The target is the phage infection protein from Methylobacterium.

Target sequence: MRMVLLAGLAASFATTGLAQTPGEFLGRDLRDRGAGIVATDRARDDFAVARERAAMGNEVGAAVAQERGLVERDRADRDVIAADRNRELYRLTR

Starting minibinder sequence: MEKKLEKITEKMIKKVKKNSDDLEKVADYIYDYQKKLRKLIGKSKKAEKYLDKALDLIKKYAKKYGLSPEIANIVYNSVSSFSQAVKDFKRSR

Predicted starting complex, target first:
């Protein structure tokens, strides 16, 4: 029962946030999910810019915009993961 | 657009009132509303006006349907934070 994995998991929970109550975990869930919507918007905008630049023959500018879009999509994915984690913490503490 | 905004906001508040004993459902309805709000304001040049109007409508319908202060604050603060994030994105481009 005293596996290093279990101790590492408990330490991870202890260091992951300042939220101490179920309401605070749910508030973070809502904030993270909303941020995910905005990050998705940013990614779509960057991909649209990439397509516009490529259509104009600006391949370097298109590649830069495409890379920015991928970074924002990764941020949106991490926002959803964080939101899901906070929902799980809410369920465990309510 | 204003009629649609009023409709989706009122529907969300009514669902929240009906389900105020289950905070996960409340959170899910707020999230659904944020998605609808984002889609509704889309590329509009009046997006910031409609985001401000949405917060006014939340106050109006929270009062009309008698949301508890706790639930009303959860709805308002969540949408207010979302609205600011959208405004920040549009301003930063």
């Amino acid at each position: 029962m005293r596996m290093v994995l279990l101790a590492g998991l408990a330490a991870s929970f202890a260091t992951t946030g300042l939220a101490q109550t179920p309401g605070e975990f749910l508030g973070r869930d809502l904030r993270d999910r909303g941020a995910g919507i905005v990050a998705t918007d940013r990614a779509r905008d960057d991909f649209a810019v990439a397509r516009e630049r490529a259509a104009m023959g600006n391949e370097v500018g298109a590649a830069v915009a495409q890379e920015r879009g991928l970074v924002e999509r990764d941020r949106a994915d991490r926002d959803v993961i964080a939101a899901d984690r906070n929902r799980e913490l809410y369920r465990l503490t309510r | 657009m204003e009629k649609k905004l009023e409709k989706i906001t009122e529907k969300m508040i009514k669902k929240v009132k009906k389900n105020s004993d289950d905070l996960e459902k409340v959170a899910d309805y707020i999230y659904d509303y944020q998605k609808k709000l984002r889609k509704l304001i889309g590329k509009s040049k009046k997006a910031e006006k409609y985001l401000d109007k949405a917060l006014d409508l939340i106050k109006k319908y929270a009062k009309k349907y008698g949301l508890s202060p706790e639930i009303a604050n959860i709805v308002y603060n969540s949408v207010s934070s979302f609205s600011q994030a959208v405004k920040d994105f549009k301003r930063s481009r």

All the structures and binding outcomes described here came from computation, and none was measured.

The first step put lysine in place of the binder's Glu24, glutamine in place of both Asp28 and Arg38, and phenylalanine in place of Ile74. Predicted affinity was far lower, and the starting design remained the reference, the best design so far. On the binder's second helix, Glu24 had formed salt bridges with the target's Arg87, Arg91 and Arg94, while Asp28 had paired with Arg87. Binder Arg38 had paired with target Asp41, and Ile74 had only grazed target Leu30. The variant could not be placed reliably, but removing acids and adding a positive charge opposite an arginine cluster was a likely source of trouble.

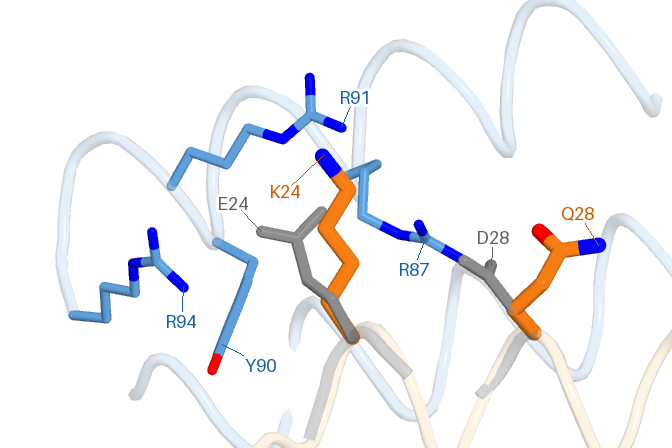
Lysine in place of Glu24 and glutamine in place of Asp28, laid onto the reference pose near target Arg87, Tyr90, Arg91 and Arg94, with old side chains gray, new ones orange and target residues blue. Each close-up shows one of several predicted models, with close polar atoms joined by dashes; the text counts only contacts that most of the models share.

The second step introduced phenylalanine in place of Met12 and glutamine in place of Arg38. The pair was predicted to strengthen binding and became the reference. Gln38, on the second helix, still lay against target Ile37 and Asp41, exchanging the salt bridge to Asp41 for a hydrogen bond. Position 12, on the first helix, made no lasting target contact in either form. Some contacts disappeared, including binder Arg93's salt bridge to target Asp45, so the contacts did not readily explain the gain. A neutral amide may simply have suited this arginine-rich target better.

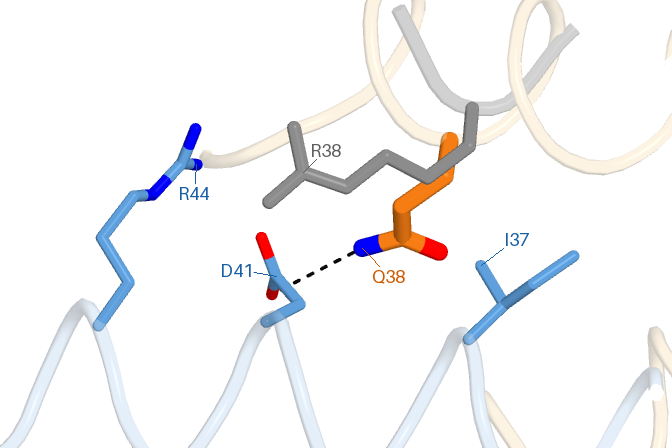
Glutamine in place of Arg38, with target Ile37, Asp41 and Arg44.

Next came glutamine in place of Leu23, leucine in place of Glu24, threonine in place of Lys43 and leucine in place of Phe82. The calculation strongly disfavored the set and gave no dependable pose. In the reference, Leu23 had touched target Leu26, the loop residue Lys43 had paired with target Asp45, and Phe82 on the fourth helix had covered target Gly34, Ile37 and Val38. Leucine could not reproduce Glu24's salt bridges, but nonpolar contact was probably sacrificed too, leaving the blame undivided.

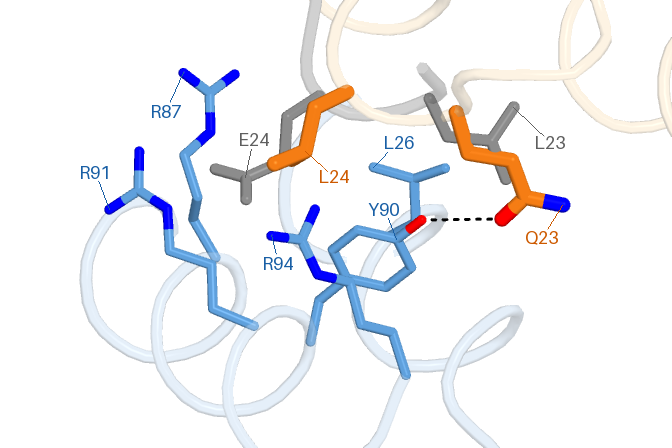
Leucine in place of Glu24 and glutamine in place of Leu23, with target Leu26, Arg87, Tyr90, Arg91 and Arg94.

The fourth step combined lysine in place of Glu24 with isoleucine in place of Lys35. This was predicted to be very harmful, and the binder's position became uncertain. Lys35 had rested against target Ile37, a contact that isoleucine might in principle have kept. The charge reversal facing the target's arginines was the more obvious suspect.

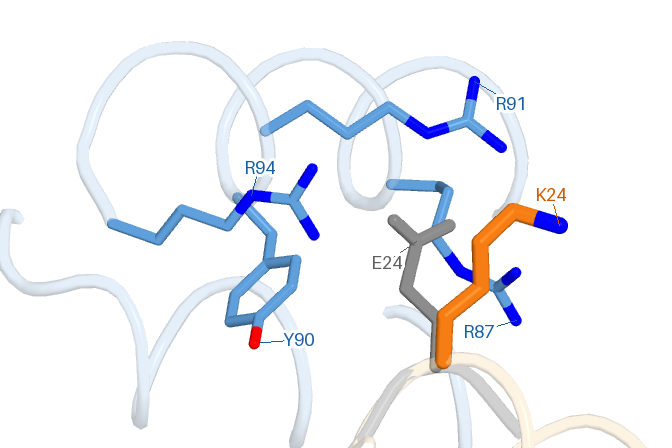
Lysine in place of Glu24, laid onto the reference pose beside target Arg87, Tyr90, Arg91 and Arg94.

The fifth step altered the fourth helix, with phenylalanine in place of Ser81, tyrosine in place of Phe89 and valine in place of Lys90. It was favored by the calculation, and all three replacements were carried forward. Ser81 had scarcely reached target Arg31, whereas Phe81 packed against it, as flat rings often do with arginine. Tyr89 kept the old ring's contact with target Arg42, gave up those with Val38 and Glu72, and gained a hydrogen bond to Asp45. Position 90 stayed off the interface.

Nearby, binder Arg93 returned to target Asp45, leaving Asp46 and the like charge of Arg68, while Gln38 lost its packing against target Asp41. The added ring and hydroxyl were both plausible contributors, though neither was tested alone.

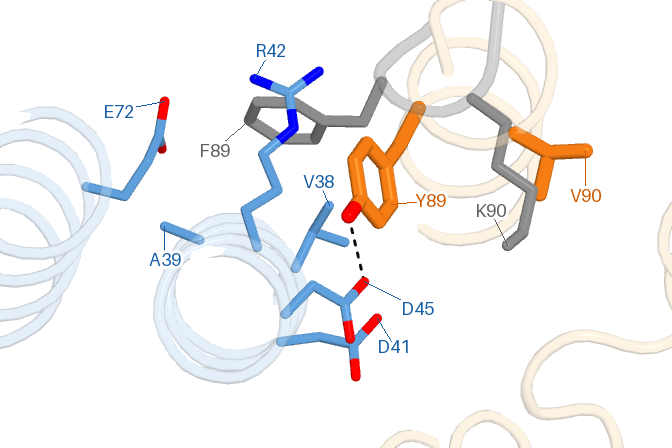
Tyrosine in place of Phe89 and valine in place of Lys90, with target Val38, Asp41, Arg42, Asp45 and Glu72.

Step six placed tryptophan in place of both Glu24 and Phe81, asparagine in place of Gln38 and tyrosine in place of Phe82. Binding was predicted to weaken greatly. The pose shifted, and Trp24 lay against target Phe25, Leu26, Asp29, Arg87 and Tyr90 without any of the glutamate's salt bridges. Trp81 extended from target Arg31 to Gly34 and Ala35, and Asn38 kept the hydrogen bond to Asp41. However, Tyr82 lost target Gly34, and binder Lys43 parted from target Asp45. Broader packing apparently did not make up for the lost charge pairing.

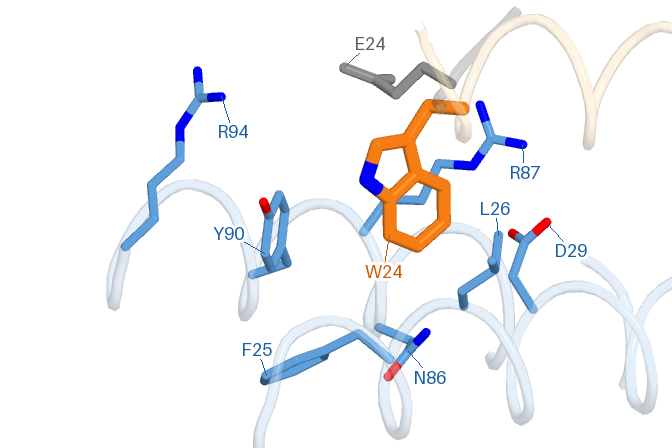
Tryptophan in place of Glu24, with target Phe25, Leu26, Asp29, Arg87, Tyr90 and Arg94.

Step seven tried glutamine in place of both Asp28 and Phe82, with threonine in place of Ser78. Predicted affinity fell sharply, and no trustworthy pose emerged. Ser78 had sat against target Leu30, and threonine added only a methyl group. The other replacements looked more disruptive: one removed an acid from beside target Arg87, and the other put a polar amide where a ring had covered target Gly34, Ile37 and Val38. Glu24 was intact, so it was evidently not sufficient by itself.

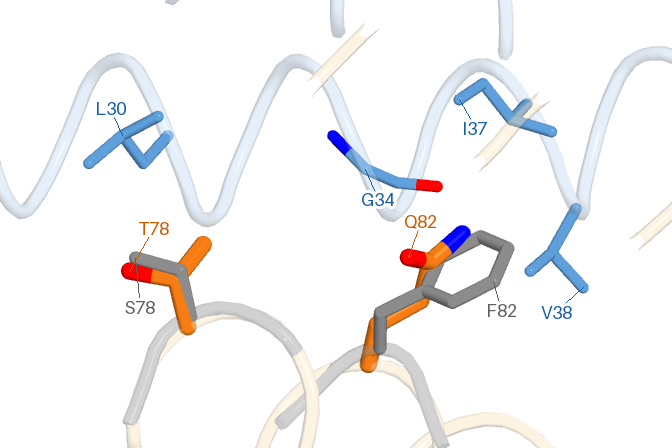
Glutamine in place of Phe82 and threonine in place of Ser78, laid onto the reference pose near target Leu30, Gly34, Ile37 and Val38.

The eighth step brought aspartate in place of Tyr29, methionine in place of Gln34, leucine in place of Ile74 and glycine in place of Tyr76. Predicted affinity was higher, and this design became the reference. On the second helix, Gln34 had only brushed target Gly34 and Ile37, but Met34 settled against Gly34. Having no side chain, a glycine leaves room for a neighbor to lie close to the helix. On the fourth helix, Leu74 packed against target Leu26 and Leu30, improving on isoleucine's marginal contact. Binder Ala27 also took over from Leu23 against target Leu26. Positions 29 and 76 had no persistent target contacts before or after, so a closer nonpolar fit was the simplest interpretation.

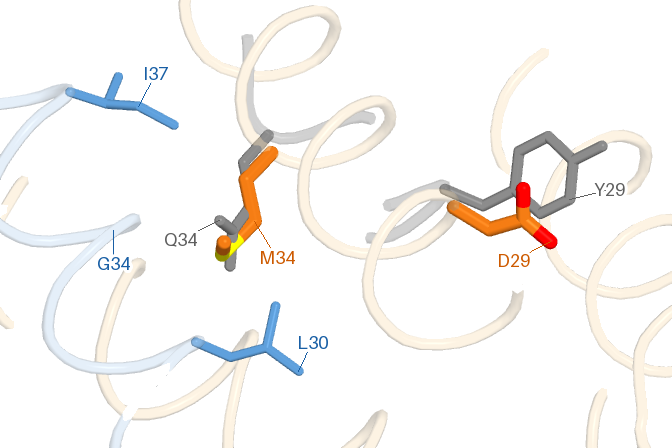
Methionine in place of Gln34 and aspartate in place of Tyr29, with target Leu30, Gly34 and Ile37.

Step nine used phenylalanine in place of Leu23, threonine in place of Glu24, proline in place of Asp28 and tyrosine in place of Phe82. The combination was heavily disfavored by the calculation. Phe23 reached target Leu26, and binder Gln38 and Ala85 gained packing against target Asp41 and Val38, respectively. Yet Thr24 only skimmed target Tyr90 and Arg94, Pro28 lost hold of Arg87, and Tyr82 left Ile37. The salt bridges from both acids were gone, and proline may also have strained the helix.

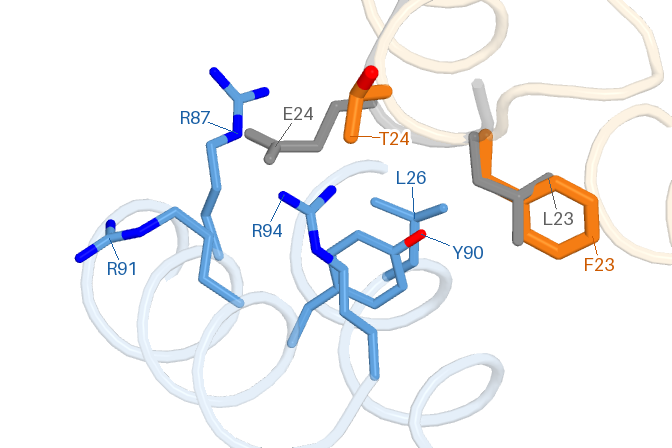
Threonine in place of Glu24 and phenylalanine in place of Leu23, with target Leu26, Arg87, Tyr90, Arg91 and Arg94.

In step ten, lysine in place of Glu24 accompanied asparagine in place of Tyr31 and valine in place of Ala85. These were predicted to weaken binding severely, leaving the pose unresolved. Tyr31, on the second helix, had spanned target Arg33 and Ile37, a surface that the small, polar asparagine was unlikely to cover. Ala85 had been at the fringe of target Val38. Neither effect could be separated from the charge reversal.

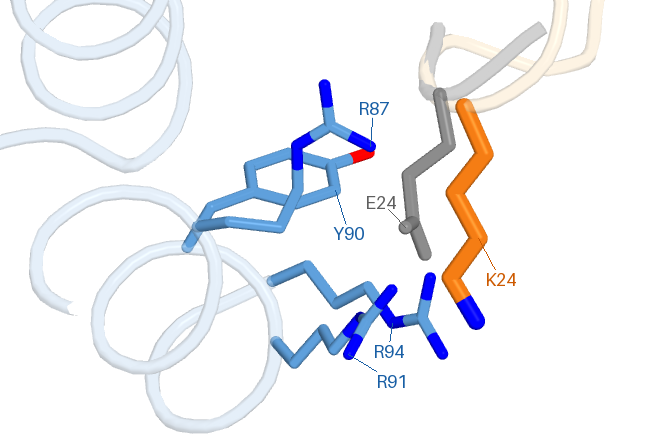
Lysine in place of Glu24, laid onto the reference pose next to target Arg87, Tyr90, Arg91 and Arg94.

Step eleven paired lysine in place of Glu24 with leucine in place of Tyr31. Predicted affinity was much lower. Here the modelled pose showed Lys24 close to target Arg87, with like charges facing each other where a salt bridge had been. Leu31 retained target Arg33 but lost Ile37, and binder Met34 came away from target Gly34. Repulsion and thinner packing probably both contributed.

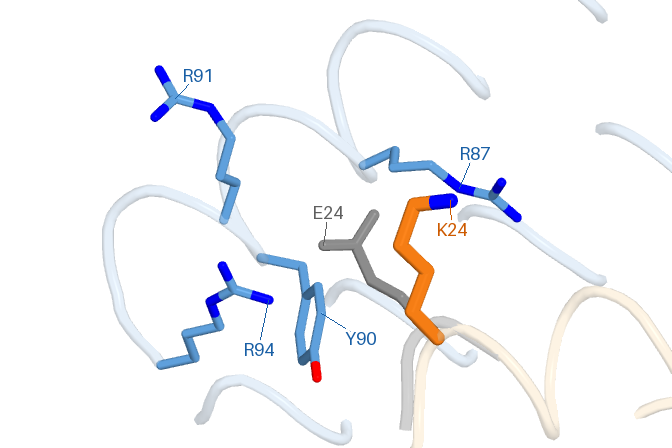
Lysine in place of Glu24, with target Arg87, Tyr90, Arg91 and Arg94.

The twelfth step introduced arginine in place of Glu24 and asparagine in place of both Asp28 and Lys35. The result was predicted to be highly harmful, with no reliable binding arrangement. Arginine, like lysine, brought positive charge to the site facing the target's arginines. Asn28 resembled aspartate in shape but lacked the charge to pair with target Arg87, and Asn35 offered less chain to lay against target Ile37.

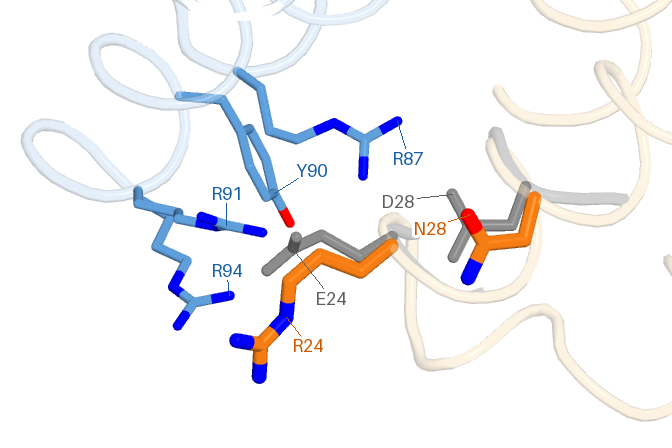
Arginine in place of Glu24 and asparagine in place of Asp28, laid onto the reference pose near target Arg87, Tyr90, Arg91 and Arg94.

Step thirteen put methionine in place of Ile30, valine in place of Phe81 and isoleucine in place of Tyr89. It was disfavored by the calculation. Met30 still met target Leu30, and Val81 still touched target Arg31. Ile89 packed against target Val38 and Arg42, as Tyr89 did in this reference, but could not hydrogen bond to Asp45. Binder Met34 also lost target Gly34. The decline suggested that aromatic surface, the hydroxyl or both were useful.

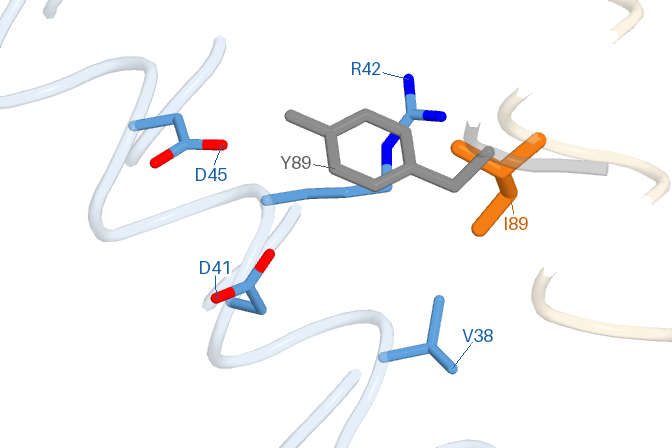
Isoleucine in place of Tyr89, with target Val38, Asp41, Arg42 and Asp45.

Step fourteen combined glutamate in place of Ile30, asparagine in place of Tyr31, glycine in place of Asp88 and phenylalanine in place of Tyr89. The predicted loss of affinity was large, and the variant found no convincing pose. Asp88 had only just reached target Arg42. Phe89 lacked the hydroxyl for target Asp45, but earlier designs had been placed well with that residue. More likely culprits were a charge at the contact with target Leu30 and the missing ring over target Arg33 and Ile37.

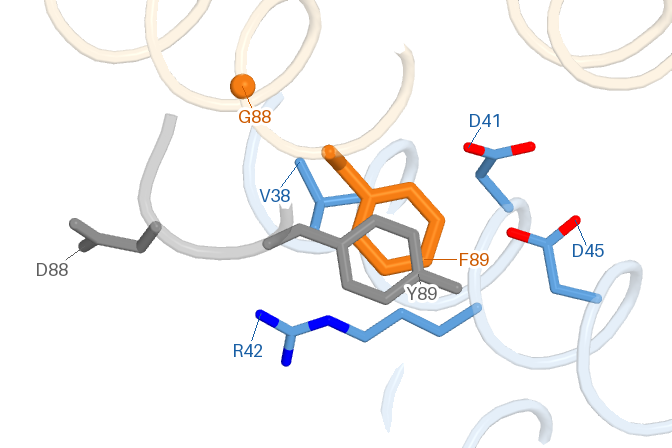
Phenylalanine in place of Tyr89 and glycine in place of Asp88, with target Val38, Asp41, Arg42 and Asp45.

Step fifteen tried glutamate in place of Leu74 and isoleucine in place of both Ala85 and Val86. This was predicted to weaken binding. Glu74 abandoned the packing against target Leu26 and Leu30, keeping only faint contact with Gly27 and Leu30. Ile85 gained target Ala35 and Val38, but binder Phe82 lost Val38, and position 86 remained peripheral. Even on a target rich in arginine, an acid seemed ill suited to a patch of leucines.

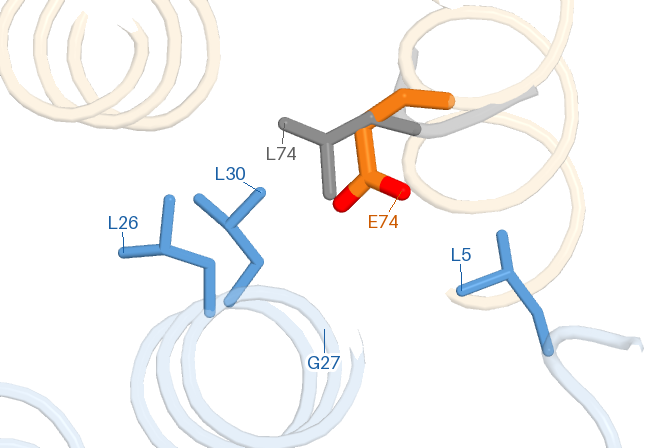
Glutamate in place of Leu74, with target Leu5, Leu26, Gly27 and Leu30.

Step sixteen brought serine in place of Ala27, tyrosine in place of Ile30, methionine in place of Gln38 and glycine in place of Ala85. The calculation strongly disfavored it. Ser27 made hydrogen bonds to target Asp29 and Arg87 but lost Leu26, and Tyr30 added one to the backbone of target Leu30. Met38 kept target Ile37 without bonding to Asp41, while Gly85 stayed marginal. Binder Leu23 regained target Leu26, but Glu24 lost its salt bridge to target Arg87, and Met34 and Tyr89 lost target Gly34 and Val38, respectively. The new hydrogen bonds appeared to come at the expense of more valuable contacts.

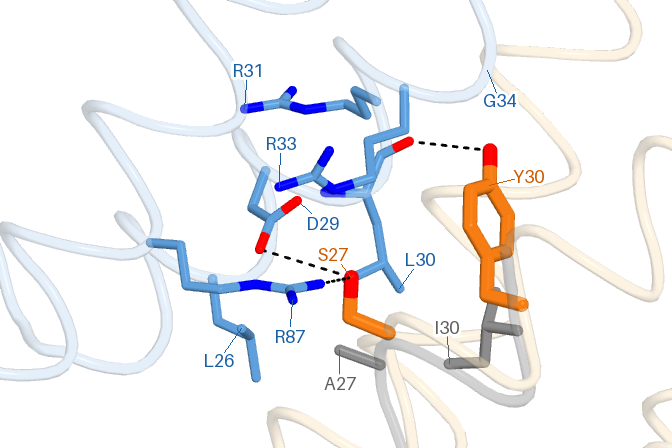
Serine in place of Ala27 and tyrosine in place of Ile30, with target Leu26, Asp29, Leu30, Arg33, Gly34 and Arg87.

The best design overall was the one from step eight, with a confidently modelled interface and a predicted affinity far higher than at the start. It carried Phe12 and Gln38 from step two, Phe81, Tyr89 and Val90 from step five, and Asp29, Met34, Leu74 and Gly76 from step eight.

Final sequence: MEKKLEKITEKFIKKVKKNSDDLEKVADDIYDYMKKLQKLIGKSKKAEKYLDKALDLIKKYAKKYGLSPEIANLVGNSVSFFSQAVKDYVRSR

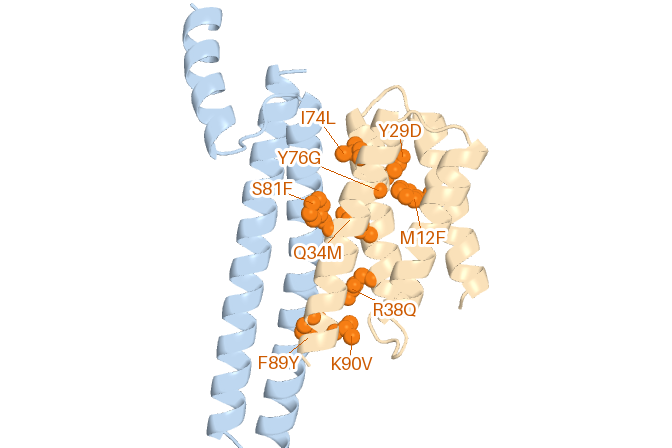
The final complex, with the target pale blue, the binder pale orange and side chains that differ from the start shown as orange spheres.

The predictions favored a binder whose second and fourth helices matched distinct regions of this target. Opposite target Arg87, Arg91 and Arg94, they favored the acids Glu24 and Asp28. Every variant lacking Glu24 was predicted to bind far more weakly, whether the substitute was positive, polar or hydrophobic, although each carried other replacements too.

Along the target's Leu26, Leu30, Gly34, Ile37 and Val38, they favored close, mostly nonpolar packing from binder Ala27, Ile30, Met34, Leu74 and Phe82, supported by Ser78 and the chain of Lys35. Rings at binder positions 31 and 81 suited target Arg33 and Arg31. Toward target Asp41 and Asp45, the favored design offered hydrogen bonds from Gln38 and Tyr89 and a salt bridge from Arg93. The calculations argued against positive charge facing the arginine cluster, acids against the leucines, smaller side chains in place of the interface rings, and new contacts gained by giving up the established salt bridges.